Engineer: The target is a bacterial SHSP domain-containing protein: MSQANIKIHPLPSGSSEPIKKEVGQLSLDIYQTDKEIVILAPIAGVGKDNINIAITDEVLVIKGTRPLKEQIPEDCYYTKECFWGDFSRSIVLPEEADTQNASASFENNVLEIKIPKKEIERTKIIKIKA

The starting minibinder is: SDEEEFERLLRRIQGLLDEYFAYKRERGGVVRDDGMEILVRAYRLASRIRPLDPRLSQELINIFSDLLQEAYDNIQAQNQ

Modelled complex:
Amino acid sequence: MSQANIKIHPLPSGSSEPIKKEVGQLSLDIYQTDKEIVILAPIAGVGKDNINIAITDEVLVIKGTRPLKEQIPEDCYYTKECFWGDFSRSIVLPEEADTQNASASFENNVLEIKIPKKEIERTKIIKIKA
Amino acid sequence: SDEEEFERLLRRIQGLLDEYFAYKRERGGVVRDDGMEILVRAYRLASRIRPLDPRLSQELINIFSDLLQEAYDNIQAQNQ
């Protein structure tokens, strides 16, 4: 069996989708350790004040903008491959993520978000007074 | 078996995708928390495919990440 027999239909959104293709999708990794869930996103050319993070119980949204300081005419480019402008990424967090205690840092152009795991991994004993 | 689990996951993902677009059609493209929840479920199923087919899992996650972003923006636009 070489390939799955799956039929995922293209996005049927209206013709307005091409206008919004200017928003780049931020690449990231998500992994876990014994104690936490870690998200790593390298983001070059962006100051931390241009990165916004929203988190709910289940969804993490990262948005930002990579500004190009000057308007450069298309015919002045020899090569144009970098992504400039707005970027975003929405992901679903694992169920064990304790989103109320998430923290973020941005060093060396890498966004790091650490989210502790809920107490399912660490049983909390509630003491009943005798 | 792994093959049965794989096919079951794919059918469920397809069903959720169909459900999401039916949801949107019925509401004139307006998305609320219950539409978002359909996408959350689909995304989590795509993650479960990873041990069986990591490449397909990532492709599905990318699709659902795009849909999640559109749904989030849709909800935010309604609030302001």

Analyst: All structures and binding changes here are computed by a model, not measured.

Engineer: The first trial puts leucine in place of the binder's Phe21, which rests against target Pro12. Does the binder stick better?

Analyst: No, predicted binding stays roughly where it was. Leucine finds no lasting contact, and binder Leu60 leaves target Ile8, so both contacts seem dispensable. The starting design remains the template.

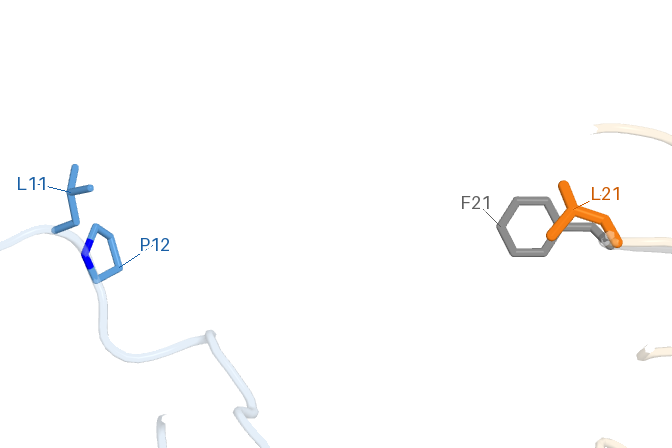
Leucine (orange) in place of Phe21 (gray), with target Leu11 and Pro12 (blue). The close-ups each come from a single predicted structure, whose polar contacts are dashed; the discussion ignores those that don't recur across predictions.

Engineer: True or false: isoleucine in place of Phe6, which has no stable target contact in helix 1, would favor binding.

Analyst: True, as predicted, and this becomes the template. Ile6 also lacks a stable contact, while binder Phe21 takes over from Leu60 against target Ile8. The contacts don't clearly explain the gain.

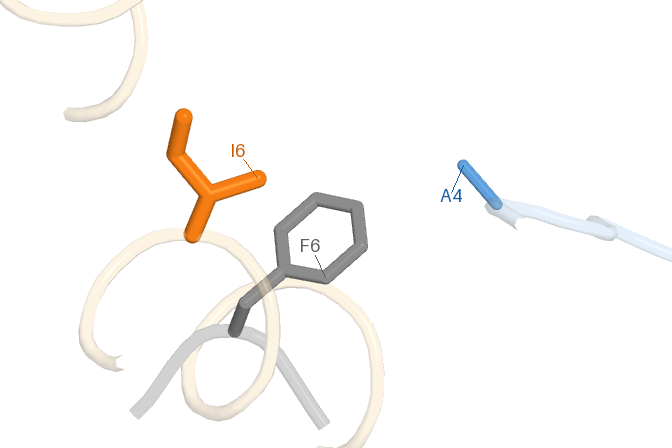
Isoleucine in place of Phe6, with target Ala4.

Engineer: Ser65, in binder helix 3, lies against target Arg89 and hydrogen-bonds to it and the Ser90 backbone. Verdict on tyrosine in its place?

Analyst: Detrimental in the prediction. No reliable pose emerges; the ring probably needs more room than this strand allows.

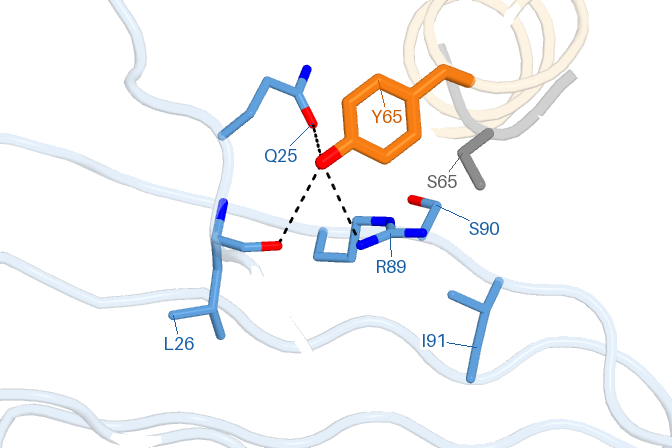
Tyrosine in place of Ser65, with target Arg89 and Ser90.

Engineer: Binder Ile61 grazes target Arg89, and Gln69 hydrogen-bonds to target Ser88 and Ser90. Does binding rise with valine in place of Ile61 and glutamate in place of Gln69?

Analyst: No, computed binding stays flat, so neither is kept. Valine still grazes Arg89. Glutamate bonds to Ser88 and forms a salt bridge with target Lys63, perhaps offset by binder Arg44 losing its bridge to target Glu58.

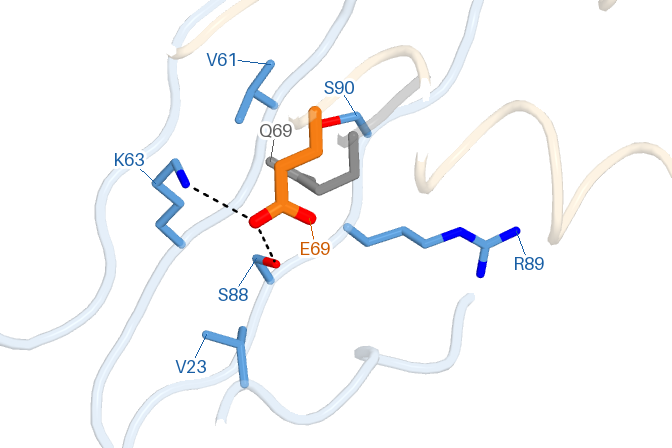
Glutamate in place of Gln69, with target Lys63, Ser88 and Ser90.

Engineer: Val40, in binder helix 2, nestles against target Glu58 and Val92. Is tyrosine in its place favorable or unfavorable?

Analyst: Strongly unfavorable in the model. The binder cannot be placed with confidence, suggesting the ring crowds a snug site.

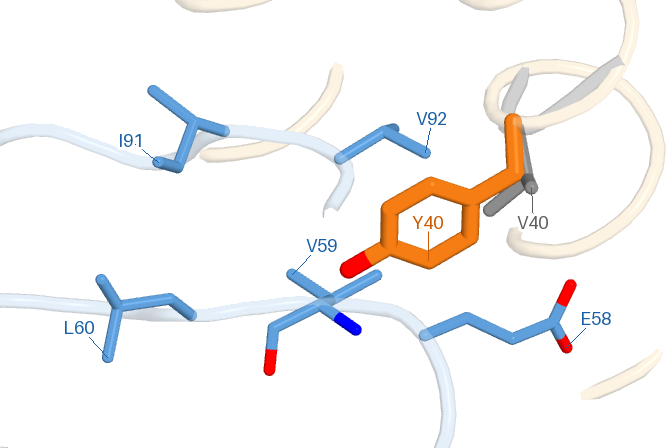
Tyrosine in place of Val40, overlaid on the template's pose, with target Glu58 and Val92.

Engineer: Binder Arg44 forms salt bridges with target Glu58 and Glu95, leans on Val92 and hydrogen-bonds to the Leu93 backbone. Does tyrosine in its place tighten binding?

Analyst: No, predicted binding is far worse, with no dependable pose. A neutral ring cannot form those bridges, which likely matters.

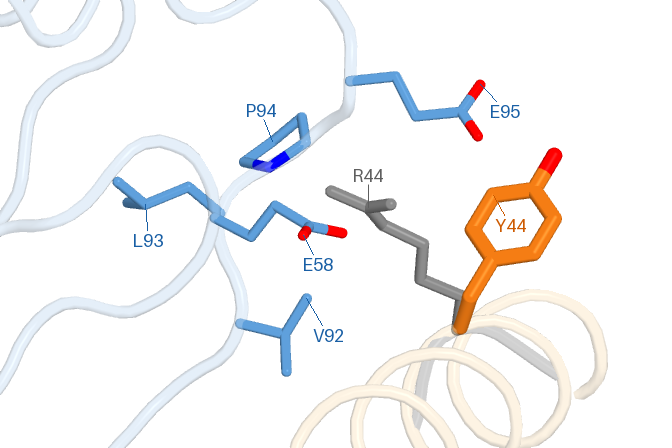
Tyrosine in place of Arg44, overlaid on the template's pose, with target Glu58 and Glu95.

Engineer: True or false: proline in place of Asp66, which hydrogen-bonds to target Gln25 from helix 3, would favor binding.

Analyst: True in the model, and Pro66 joins the template. It only brushes Gln25, and binder Leu60 loses target Ile6. Proline usually strains helices, and these contacts leave the gain unexplained.

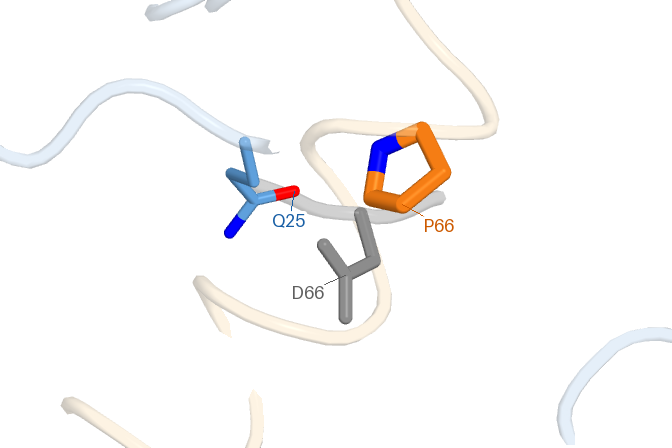
Proline in place of Asp66, with target Gln25.

Engineer: Verdict on glutamine in place of Arg44, the partner of target Glu58 and Glu95?

Analyst: Highly detrimental to predicted binding. Glutamine merely skims those residues and Val92, and the backbone bond disappears. Polarity apparently cannot substitute for arginine's charge and reach.

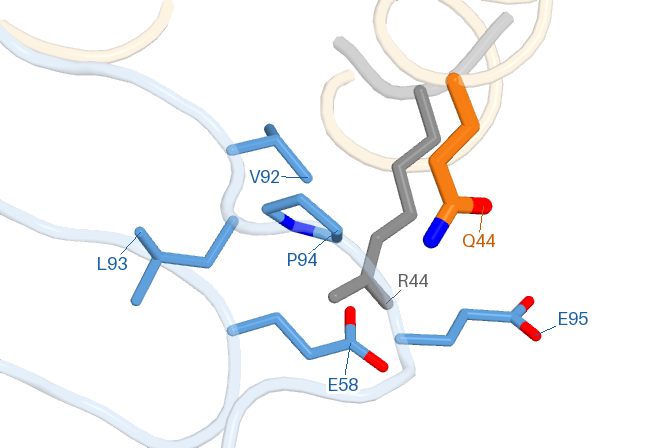
Glutamine in place of Arg44, with target Glu58, Val92 and Glu95.

Engineer: Binder Gln69 bonds to target Ser90, and Asp73 forms a salt bridge with target Lys63. Does binding rise with asparagine in place of Gln69 and isoleucine in place of Asp73?

Analyst: No, it is predicted to fall sharply. Asparagine bonds to target Ser88 and Ser90, but isoleucine has no steady partner, and binder Ser65 loses its backbone bond. The missing bridge is a plausible cause, though neither replacement is isolated.

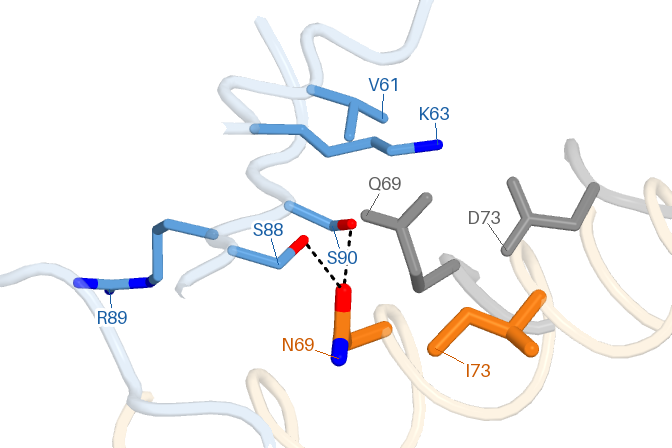
Asparagine and isoleucine in place of Gln69 and Asp73, with target Lys63, Ser88 and Ser90.

Engineer: Is tryptophan in place of Arg44, which touches target Val92 as well as the two glutamates, favorable or unfavorable?

Analyst: Very unfavorable, by prediction, and the pose is uncertain. A broad hydrophobic surface seems no compensation for lost charge.

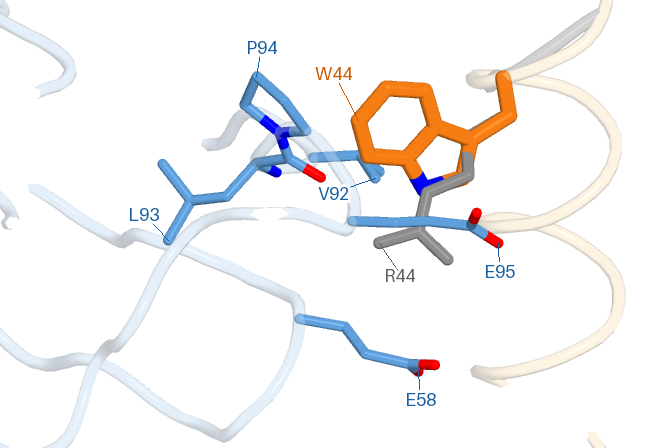
Tryptophan in place of Arg44, overlaid on the template's pose, with target Glu58, Val92 and Glu95.

Engineer: Binder Ser65 bonds to target Arg89 and Ser90, while Asp73 pairs with target Lys63. Do threonine in place of Ser65 and glutamine in place of Asp73 improve the grip?

Analyst: No, modelled binding is much worse, without a trustworthy pose. Threonine's extra methyl may crowd the strand, and glutamine lacks the charge for a salt bridge. Either could be responsible.

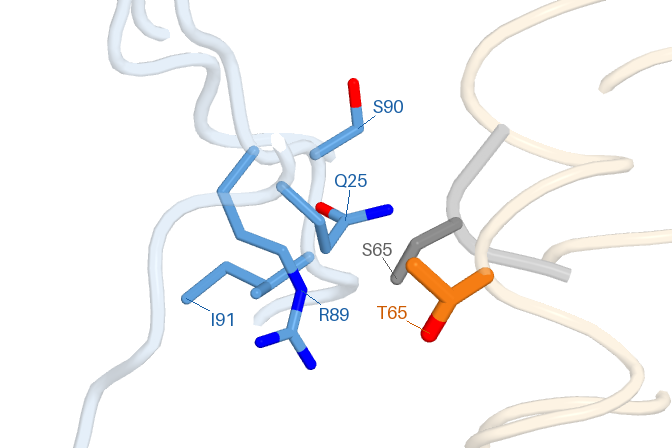
Threonine in place of Ser65, with target Arg89 and Ser90.

Engineer: True or false: histidine in place of Val40, against target Glu58 and Val92, would favor binding.

Analyst: False; it is expected to disfavor binding heavily. As with tyrosine, the pose is unresolved, again suggesting too little space for a ring.

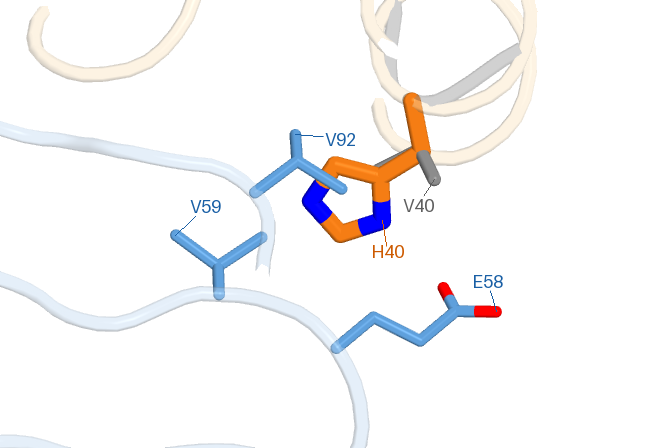
Histidine in place of Val40, overlaid on the template's pose, with target Glu58 and Val92.

Engineer: Binder Glu37 sits near the like-charged target Glu58, and binder Glu70 has no regular contact. Verdict on leucine in place of Glu37 with aspartate in place of Glu70?

Analyst: Detrimental, as computed. Leucine holds no contact, and aspartate brushes target Ser16 and Glu17. Binder Leu68 gains target Val59, but Arg44 loses its bridge to Glu58, which may outweigh any relief from repulsion.

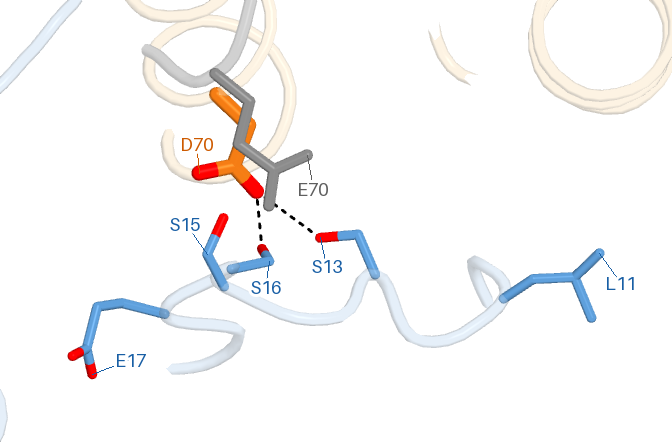
Aspartate in place of Glu70, with target Ser16 and Glu17.

Engineer: Binder Arg44 bridges the target glutamates, and Leu60 touches target Ile8. Does binding rise with valine in place of each?

Analyst: No, predicted binding falls steeply, and no convincing pose remains. The other Arg44 replacements suggest that losing arginine suffices; Val60's share is unknown.

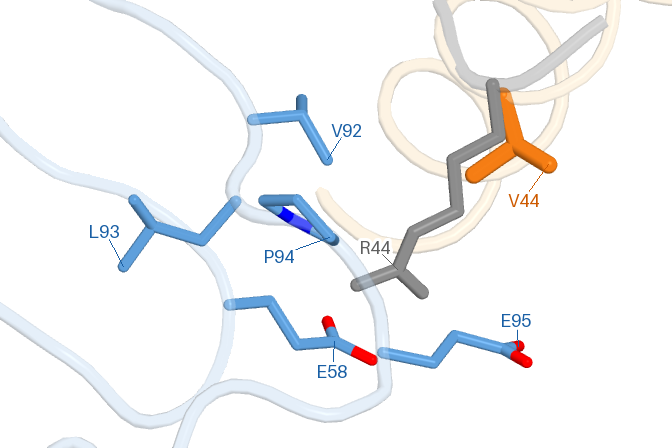
Valine in place of Arg44, overlaid on the template's pose, with target Glu58 and Glu95.

Engineer: Tyr43, in binder helix 2, covers target Ile91 and Val92. Is leucine in its place favorable or unfavorable?

Analyst: Strongly unfavorable in the prediction. Leucine keeps Val92 but misses Ile91, and binder Ser65 loses its backbone bond, although Leu68 gains target Val59. Tyrosine's reach probably helps seat the binder along this strand.

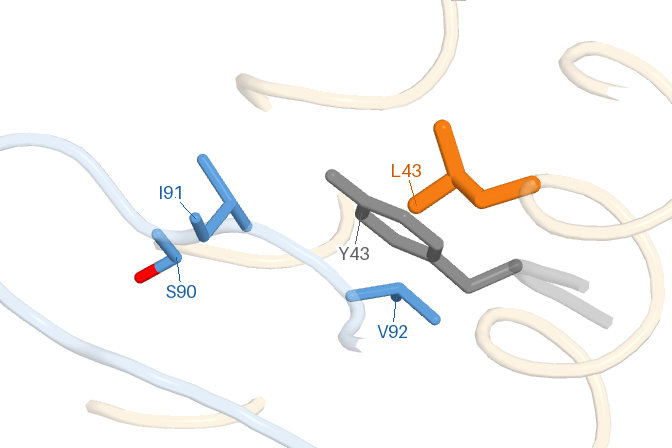
Leucine in place of Tyr43, with target Ile91 and Val92.

Engineer: Gln14, in binder helix 1, hydrogen-bonds to the target's His9 backbone, and Gln69 to target Ser90. Do glutamate in place of Gln14 and threonine in place of Gln69 make the binder stick better?

Analyst: Yes, predicted binding improves greatly, and both enter the template. Glutamate just grazes target Lys7, threonine keeps the Ser90 bond, and binder Tyr72 gains target Ala54. Helix 3 may settle closer, but neither replacement can be credited alone.

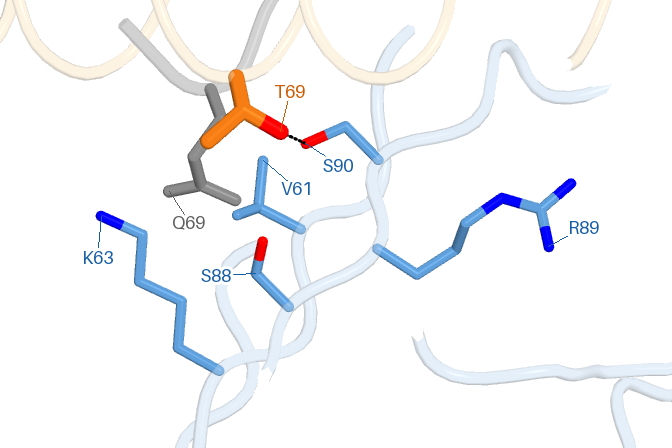
Threonine in place of Gln69, with target Ser88 and Ser90.

Engineer: True or false: tyrosine in place of Phe21, now against target Leu11, would favor binding.

Analyst: False; modelled binding is about the same, so Phe21 stays. Tyrosine has no persistent contact, and binder Tyr72 loses target Ala54, suggesting that this contact alone does not explain the previous gain.

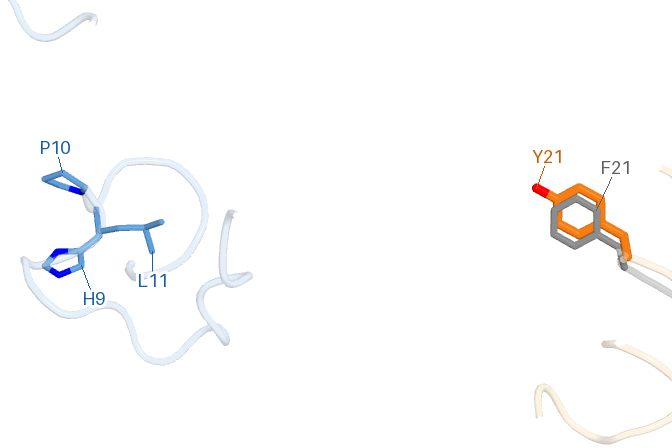
Tyrosine in place of Phe21, with target His9, Pro10 and Leu11.

Engineer: Verdict on glutamine in place of Glu37, beside the negative charge of target Glu58?

Analyst: Neutral by prediction, and it is not kept. Glutamine hydrogen-bonds to Glu58, but binder Val40 loses touch with that residue, possibly cancelling the benefit.

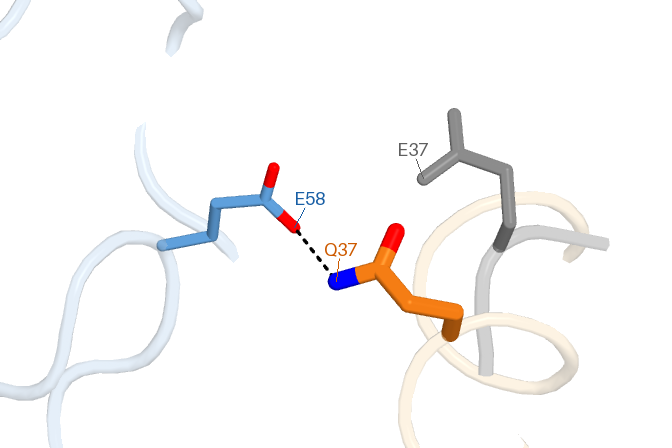
Glutamine in place of Glu37, with target Glu58.

Engineer: Binder Glu70 still has no steady partner. Does binding rise with aspartate alone in its place?

Analyst: No, computed binding stays flat, and the template stands. Aspartate finds no partner either. This points to Leu37 in the earlier paired loss, though the template differed then.

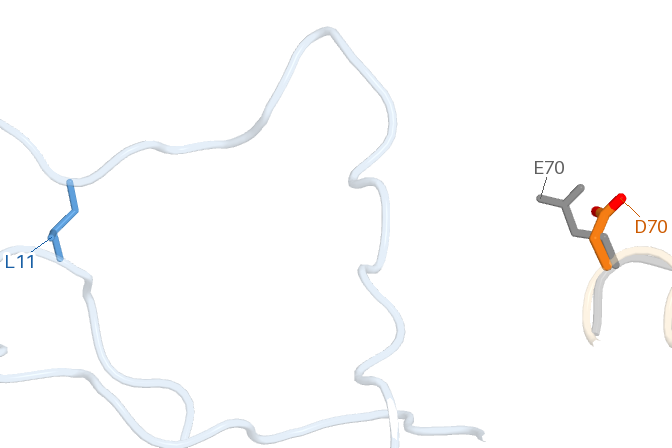
Aspartate in place of Glu70, with target Leu11.

Engineer: Which design ranks best overall?

Analyst: The one carrying Ile6, Glu14, Pro66 and Thr69, predicted to bind far better than the start: SDEEEIERLLRRIEGLLDEYFAYKRERGGVVRDDGMEILVRAYRLASRIRPLDPRLSQELINIFSPLLTEAYDNIQAQNQ

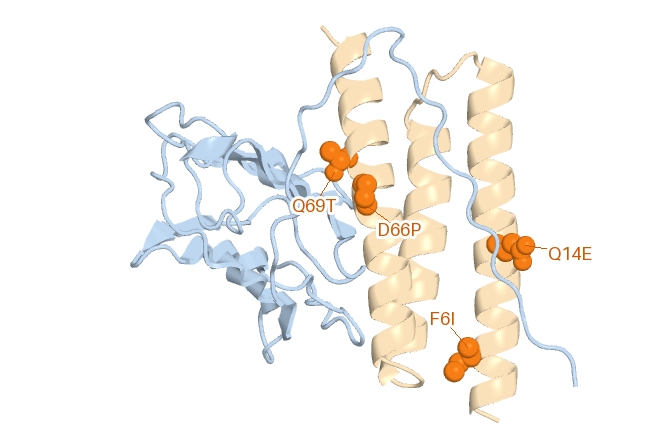
The final complex, with the target pale blue, the binder pale orange and side chains that differ from the start as orange spheres.

Engineer: What does this target want from a binder?

Analyst: The predictions favor helices 2 and 3 fitted against the target's strands around Val92. Helix 2 does best with arginine at 44 to reach target Glu58 and Glu95, compact valine at 40, and tyrosine at 43 spanning target Ile91 and Val92.

On helix 3, they favor a small serine at 65 and a hydrogen-bonding residue at 69, both facing target Ser90, with Thr69 best in the company of Glu14. An acid at 73 for target Lys63 probably matters, though it changes only in paired trials. Binder Leu68 and Tyr72 supply hydrophobic packing but are never varied. Ile6 and Pro66 help without an evident contact to explain why.

Positions 21 and 70 tolerate the single replacements tried, as does 37 with glutamine. The predictions argue against rings at 40 or 65, leucine at 43, and giving up the arginine at 44.